Researcher: The target is a helix-hairpin-helix DNA-binding motif class 1 domain-containing protein from Chloroflexota, possibly just one domain of it: MDAILSNVGIESSADLSYIGIYIPEEGEEQSPQKIDINRAESWLFEALPGIGETRARAIVDYRSENGQFKRIEDLLQVKGIGQGTFDEIKDYITVSDSKTF

The starting binder is a nanobody: EVQLLESGGGLVQPGGSLRLSCAASGRTSLIGLMAWFRQAPGKERELVSEIKKGGGTNYADSVKGRFTISRDNSKNTLYLQMNSLKPEDTAVYYCNAVVLADRLVTLYWGQGTLVTVSS

This is the structural model for those sequences.
């Protein structure tokens, strides 16, 4: 169960879930992940193709105003994110609270 | 794989300047974004500044106008020029790189460099 925190959220002595990424403990190797759209902040969304400052902030604002995303496709409800942009980023993102395996 | 090594930290008086460096090696062509974070004693790690592969930058409000992020692509080195330093800038500063490859995201972190601002 706890090893299934998709893409983010384990640190040596601190919970850094508010920044939406996993920070390895000292001595751990970095591992590939997906960005949790319910935890990531705008700076990390800007690493995604087609997601600049405006779109990244729109994702965070939508989540704050409308509650957590239930599926990655819910990003299509965010202003400025259409099907083309979603298709470019969908492989890099996840919603970890849905117990995706 | 990407390795990051920070340098340039030290003790400086208020109002002083420091320049931090972060040398990146390995598969650096896949880096989409680099950033500086900092963590003061007893506080959570916070974003200081970021620079995207295309050159766009952002800054935390607390450092705007005082700090400048830049990147030398020929040396694969990220810089943070810190001017007008204040005691509240005291922290360990971490370099971060975000790599998108093979439909996965990998974050790389350096070991940190300590900046102390005090009289």
């Amino acid at each position: 169960m706890d090893a299934i925190l998709s893409n983010v959220g384990i640190e040596s002595s601190a919970d850094l879930s508010y920044i939406g990424i996993y920070i390895p403990e000292e001595g751990e190797e970095q591992s590939p992940q997906k960005i949790d759209i319910n935890r990531a902040e705008s700076w990390l969304f800007e690493a995604l193709p087609g997601i600049g400052e405006t779109r990244a902030r729109a994702i965070v604002d939508y989540r704050s105003e409308n509650g957590q995303f239930k599926r990655i496709e819910d990003l299509l409800q965010v202003k400025g994110i259409g099907q083309g942009t979603f298709d470019e980023i969908k492989d890099y993102i996840t919603v970890s609270d849905s117990k995706t395996f | 794989e990407v390795q990051l090594l920070e340098s340039g930290g030290g003790l400086v008086q208020p109002g002083g300047s420091l320049r931090l460096s972060c040398a990146a090696s390995g598969r650096t062509s896949l880096i989409g974004l680099m950033a500086w974070f900092r963590q003061a004693p007893g506080k959570e790690r916070e974003l200081v500044s970021e620079i995207k592969k295309g050159g766009g930058t952002n800054y935390a409000d607390s450092v705007k106008g005082r700090f400048t992020i830049s990147r030398d692509n020929s040396k694969n080195t990220l810089y943070l020029q810190m001017n007008s330093l204040k005691p509240e800038d005291t922290a360990v500063y971490y370099c971060n790189a975000v790599v998108l490859a093979d439909r996965l995201v990998t974050l790389y972190w350096g070991q940190g460099t300590l900046v102390t601002v005090s009289s």

With each chain numbered sequentially, how does it sit?

Modeller: All structures and binding outcomes here are computed, not measured. Binder Leu33, Phe37, Leu47 and Glu50 gather around the target's helical Trp43, while binder Lys52 and Asn58 meet target Glu46. CDR3 covers target Leu44, Ala47, Leu48, Asp91, Tyr92 and the loop from Pro32 to Ile35.

Researcher: What do the CDR3 mutations L100I and Y108R do?

Modeller: They are predicted to impair binding. Binder Leu100 rests against target Ala47, Leu48 and Tyr92, whereas Tyr108 only grazes target Gln30. The mutant cannot be placed reliably, so either change could be responsible.

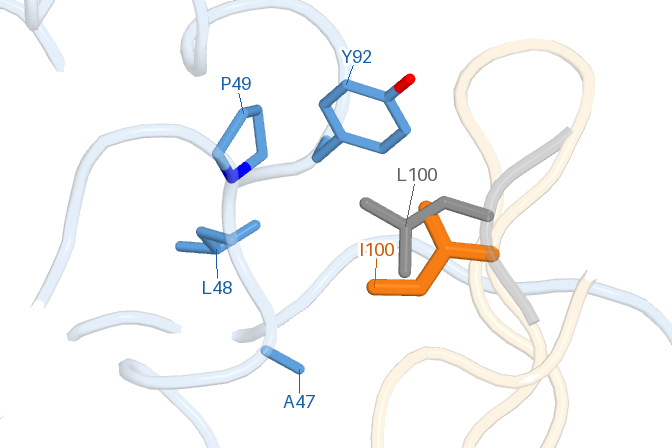
L100I near target Ala47, Leu48 and Tyr92, with the old side chain gray, the new one orange and target residues blue. The close-ups each come from a single predicted structure, whose polar contacts are dashed; the text counts only contacts that most of the models share.

Researcher: And V98I with V105S, also in CDR3?

Modeller: That mutant ranks lower, with an uncertain pose. Binder Val98 touches target Leu44 and Ala47, while Val105 pairs its backbone with target Gln33 and contacts Ile35 and Tyr92. Isoleucine may crowd the first site, or serine may leave the second underfilled.

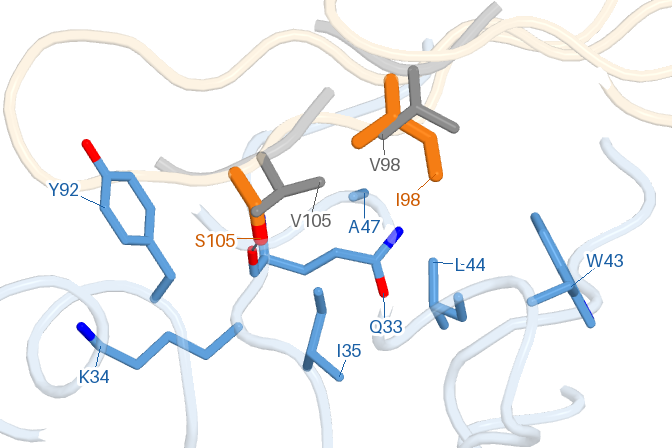
V98I and V105S with target Ile35, Leu44, Ala47 and Tyr92.

Researcher: What about V98T alone?

Modeller: It comes out about level in the prediction. Threonine keeps target Ala47 but loses Leu44. Its valine-like shape probably makes the added hydroxyl tolerable.

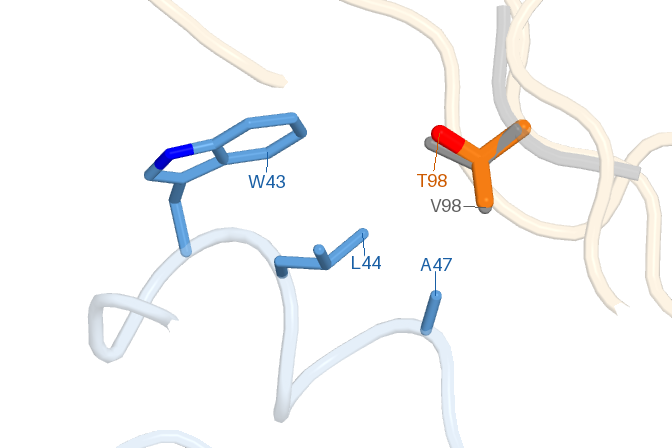
V98T beside target Trp43, Leu44 and Ala47.

Researcher: How about E50R in CDR2 with L107H in CDR3?

Modeller: Predicted binding hardly changes. Binder Glu50 lies near the like-charged target Glu46; arginine forms a salt bridge there but gives up Trp43. His107 trades target Ile21 for Gln30, Trp43 and Leu44, and binder Asn58 gains a hydrogen bond to target Glu53. Gains and losses may cancel.

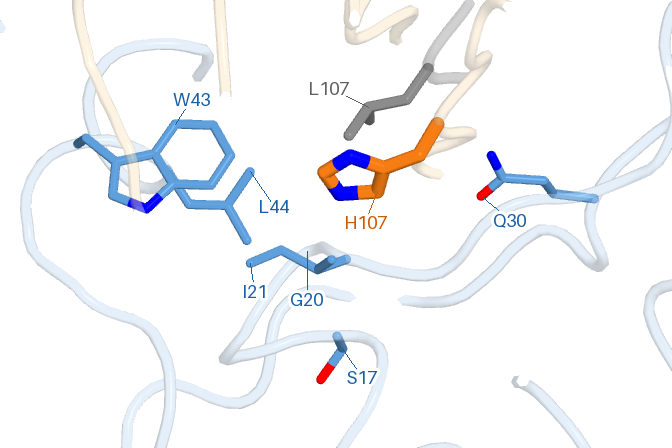
L107H among target Ile21, Gln30, Trp43 and Leu44.

Researcher: And K52R in CDR2 with L107Y?

Modeller: The mutant ranks alongside the incumbent, still the starting design. Arg52 keeps the salt bridge to target Glu46 and reaches Gly52. Tyr107 retains target Ile21, adds Leu44 and makes a backbone hydrogen bond to Gln30, without evident benefit.

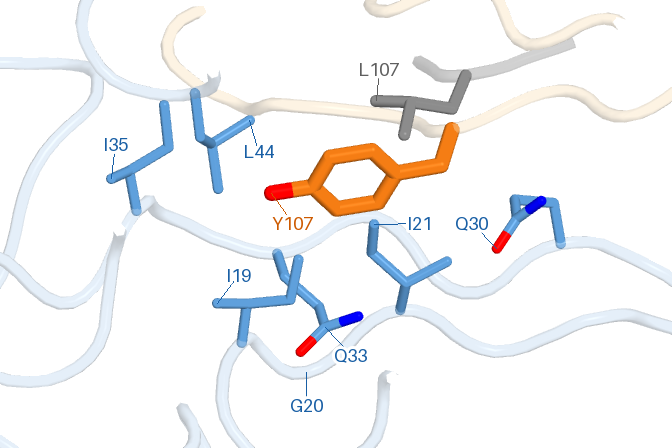
L107Y with target Ile21, Gln30 and Leu44.

Researcher: What happens with V98R?

Modeller: It is a poorer predicted binder, and no dependable pose emerges. A long, charged side chain probably fits badly where valine meets the nonpolar target Leu44 and Ala47.

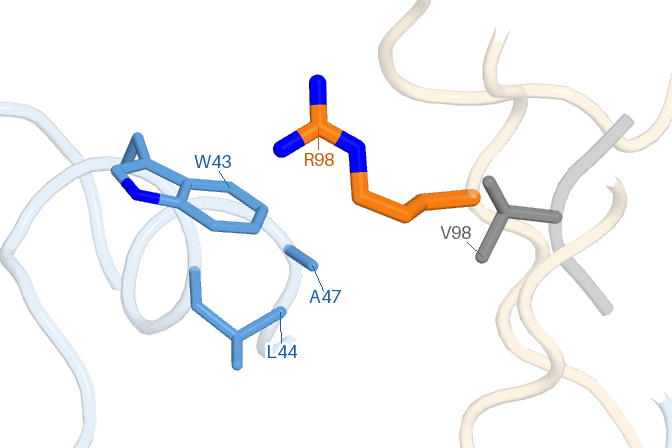
V98R near target Trp43, Leu44 and Ala47.

Researcher: And T106G, in CDR3?

Modeller: The ranking is essentially unchanged. Threonine only brushes target Gln30 and Pro32, and glycine has no consistent contact. The pose moves: binder Val105 gains target Lys34 and binder Leu107 gains target Ile19, while binder Leu100 loses target Ala47 and Leu48.

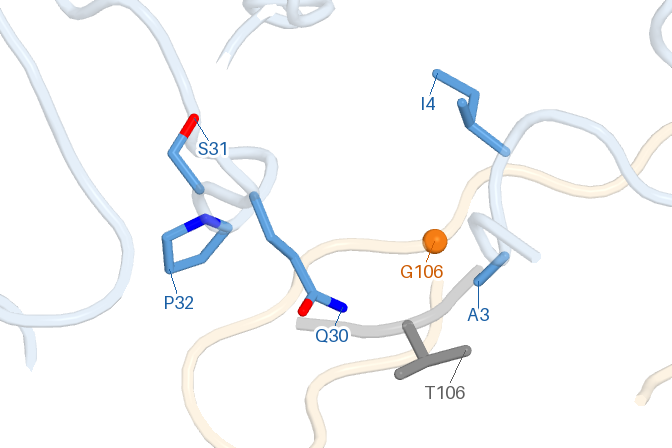
T106G near target Gln30, Ser31 and Pro32.

Researcher: What about L100V with R103Q, both in CDR3?

Modeller: They come out behind in the prediction, with no trustworthy placement. Valine shortens the side chain facing target Ala47, Leu48 and Tyr92, and glutamine removes the charge that pairs with target Asp91. Their effects cannot be separated here.

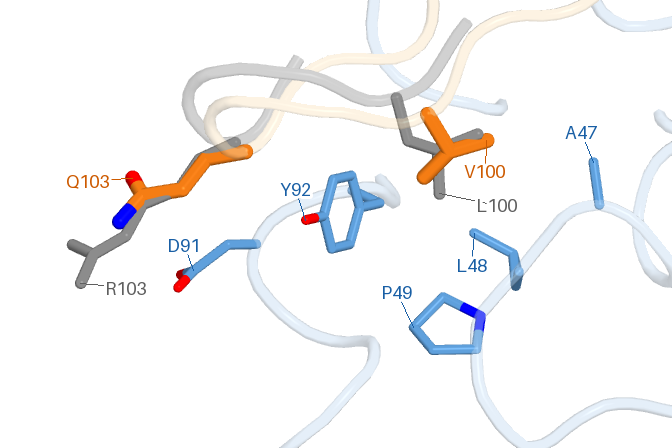
L100V and R103Q with target Leu48, Asp91 and Tyr92.

Researcher: How does L33Q in CDR1 fare with T106Y?

Modeller: It is a comparable predicted binder. Leu33 lies against target Trp43, Glu46 and Ala47; glutamine still touches Ala47 and hydrogen-bonds to the Trp43 and Ala47 backbones, perhaps compensating for lost packing. Tyr106 leans on target Pro32, the pose shifts, and binder Val98 loses target Leu44.

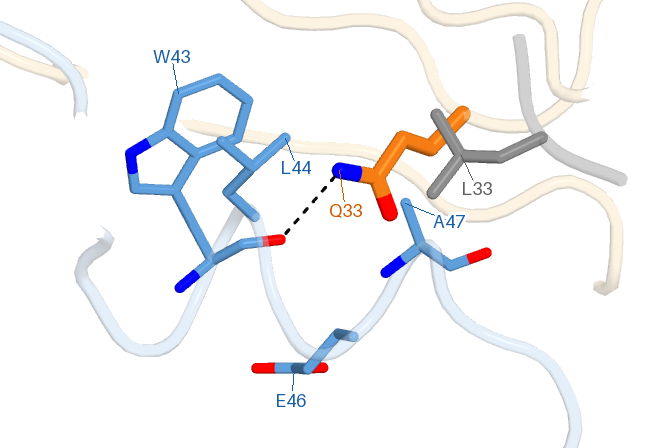
L33Q beside target Trp43, Glu46 and Ala47.

Researcher: And L33F with N58Y in CDR2?

Modeller: This pair ranks lower, and its pose is unresolved. Phenylalanine may be too bulky against the target helix, or tyrosine may disrupt the hydrogen bond from Asn58 to target Glu46.

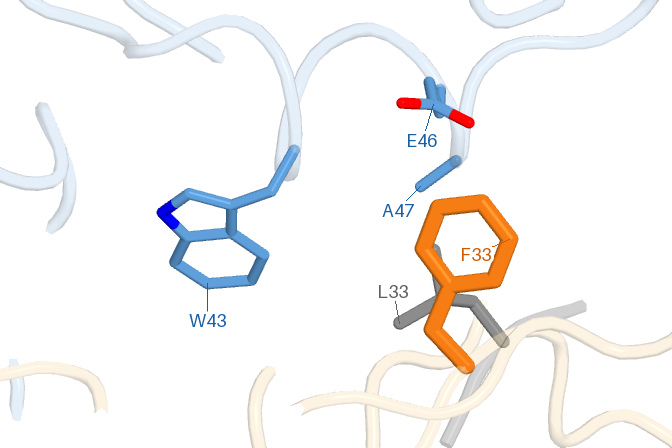
L33F near target Trp43, Glu46 and Ala47.

Researcher: What do L100D and L104M do in CDR3?

Modeller: Together they are predicted to impair binding, leaving the placement uncertain. Aspartate would put a charge against the nonpolar patch at target Leu48, a plausible cost. Methionine also alters the residue lying along target Pro32, Gln33 and Lys34, so blame stays open.

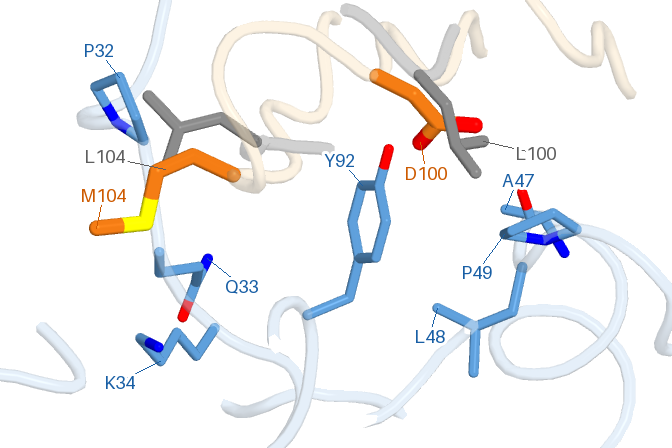
L100D and L104M with target Pro32, Lys34, Leu48 and Tyr92.

Researcher: And L100F alone?

Modeller: It comes out behind in the prediction, without a reliable pose. Phenylalanine is hydrophobic too, so the site at target Ala47, Leu48 and Tyr92 seems to select for leucine's size and shape.

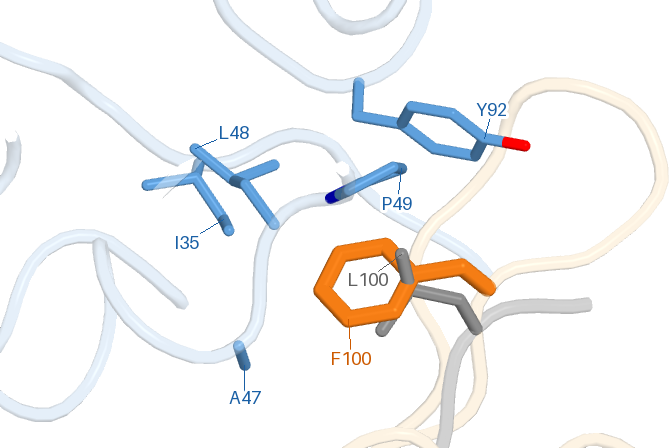
L100F among target Ala47, Leu48 and Tyr92.

Researcher: What if L100F comes with R103K?

Modeller: That is also a poorer predicted binder than the incumbent, again with an uncertain pose. Lysine preserves the positive charge that faces target Asp91, and L100F alone could account for the drop.

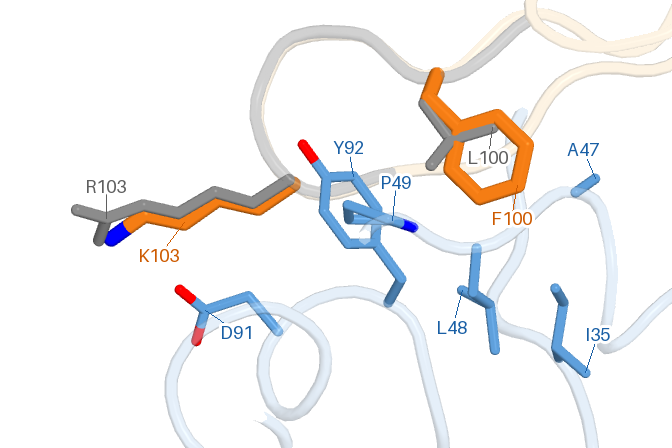
L100F and R103K with target Leu48, Asp91 and Tyr92.

Researcher: How about G56S in CDR2 and A101D in CDR3?

Modeller: They leave predicted binding about where it is. Neither glycine nor serine at 56 holds a target contact, and both alanine and aspartate at 101 merely skim target Tyr92. These positions look peripheral.

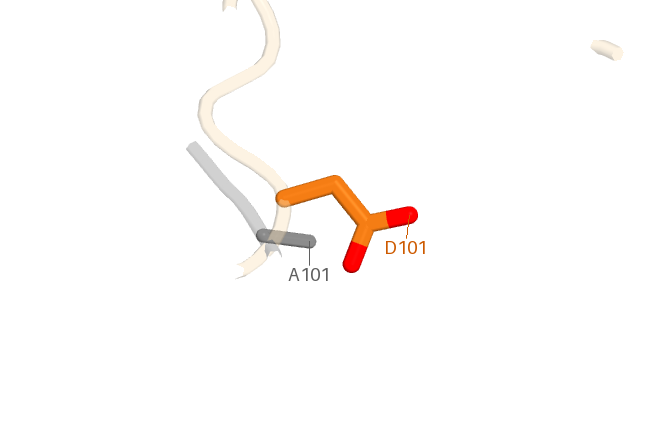
A101D, with no target residue close enough to draw.

Researcher: And R103S with L107F?

Modeller: The mutant ranks roughly equal. Ser103 loses the salt bridge to target Asp91 but still touches it, and keeps the backbone hydrogen bond to target Lys34. Phe107 adds target Gln33 and Leu44 to Ile21. Either the bridge matters little or the ring offsets its loss.

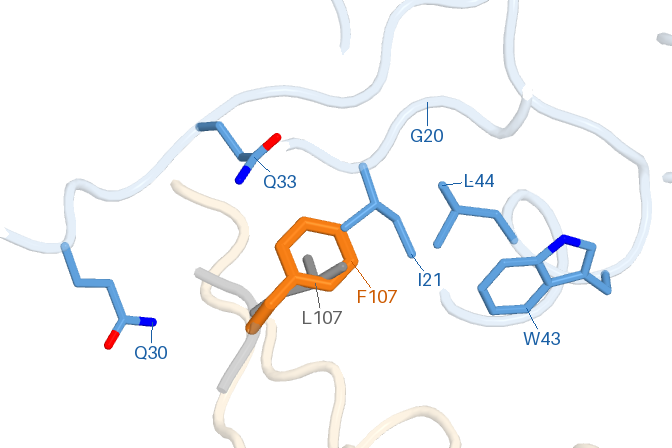
L107F with target Ile21, Gln33 and Leu44.

Researcher: What does G32N do in CDR1?

Modeller: It is predicted to improve binding, and becomes the incumbent. Glycine makes no lasting contact, whereas asparagine hydrogen-bonds to the backbone of target Ala47. That bond probably anchors CDR1 at the end of the helix.

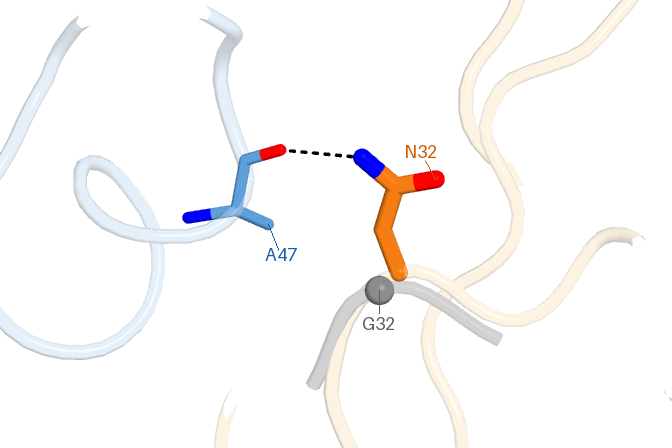
G32N beside target Ala47.

Researcher: On that background, what about N58K and L104F?

Modeller: They come out ahead in the prediction and are carried forward. In the G32N design, Asn58 only grazes target Glu46 and Glu53; lysine forms a salt bridge with Glu46. Phe104 keeps leucine's contacts with target Pro32, Gln33 and Lys34. The bridge may help, but the pose also shifts and neither mutation is isolated.

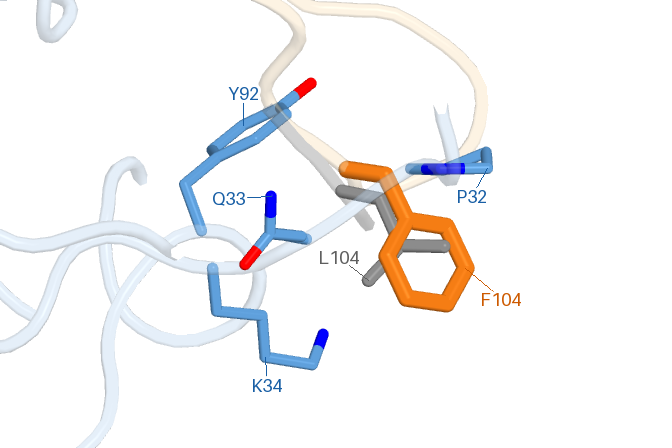
L104F along target Pro32, Gln33 and Lys34.

Researcher: And adding E50H and F104K?

Modeller: This mutant ranks higher and takes over as incumbent. His50 removes the negative charge near target Glu46 and lies against Trp43, while Lys104 retains only target Pro32. As the pose adjusts, binder Lys52 gains a hydrogen bond to the backbone of target Ile51, and binder Lys58 a salt bridge to target Glu53. Charge relief may contribute, though E50R with L107H brings no gain, and credit cannot go to either mutation alone.

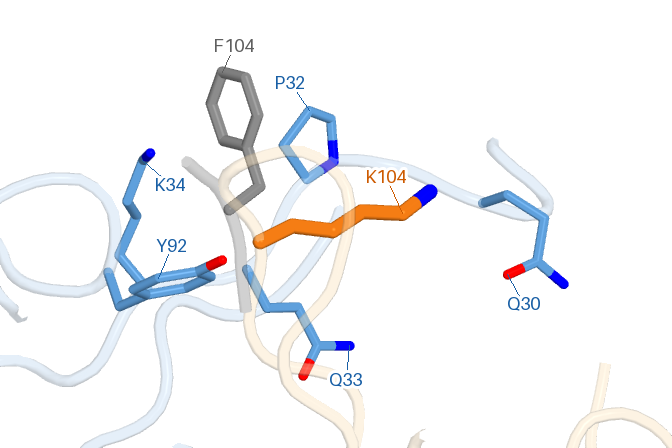
F104K near target Pro32, Gln33 and Lys34.

Researcher: Which design is best overall?

Modeller: The one carrying G32N, E50H, N58K and L104K. It is a far better predicted binder than the start, with moderate confidence in its interface. Its sequence is: EVQLLESGGGLVQPGGSLRLSCAASGRTSLINLMAWFRQAPGKERELVSHIKKGGGTKYADSVKGRFTISRDNSKNTLYLQMNSLKPEDTAVYYCNAVVLADRKVTLYWGQGTLVTVSS

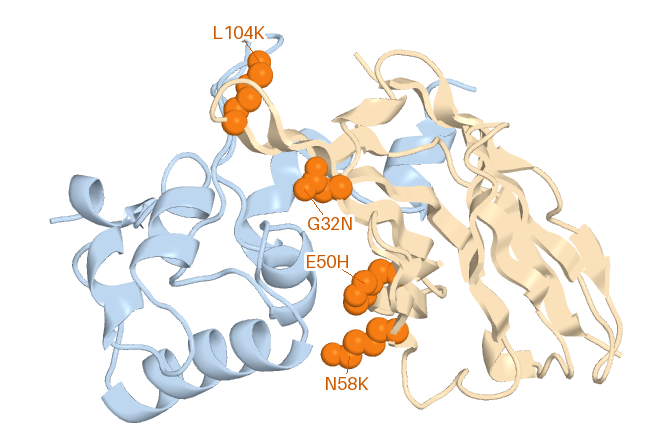
The whole final complex, target pale blue and binder pale orange, with side chains that differ from the start as orange spheres.

Researcher: So what does this target want from a binder?

Modeller: The predictions favor a closely fitted nonpolar core. Binder Leu33, Phe37, Leu47 and His50 surround target Trp43, and binder Val105 holds target Ile35 and Tyr92 while pairing backbones with Gln33. Position 98 suits a compact valine or threonine, and position 100 suits leucine against target Ala47, Leu48 and Tyr92.

Around that core, they favor asparagine at binder 32 to bond with the target's Ala47 backbone. They also favor lysines at binder 52 and 58 facing the acidic patch of target Glu46 and Glu53, with no acid at binder 50, although that evidence comes from paired mutations. Binder positions 104, 106 and 107 accept varied side chains, but extra contacts there are no guarantee of improvement.

They argue against arginine at binder 98 and against replacing Leu100: phenylalanine ranks lower there alone, as do isoleucine, valine and aspartate in combinations. Serine at binder 105 and aromatic rings at 33 and 58 also warrant caution, though each appears only alongside another mutation.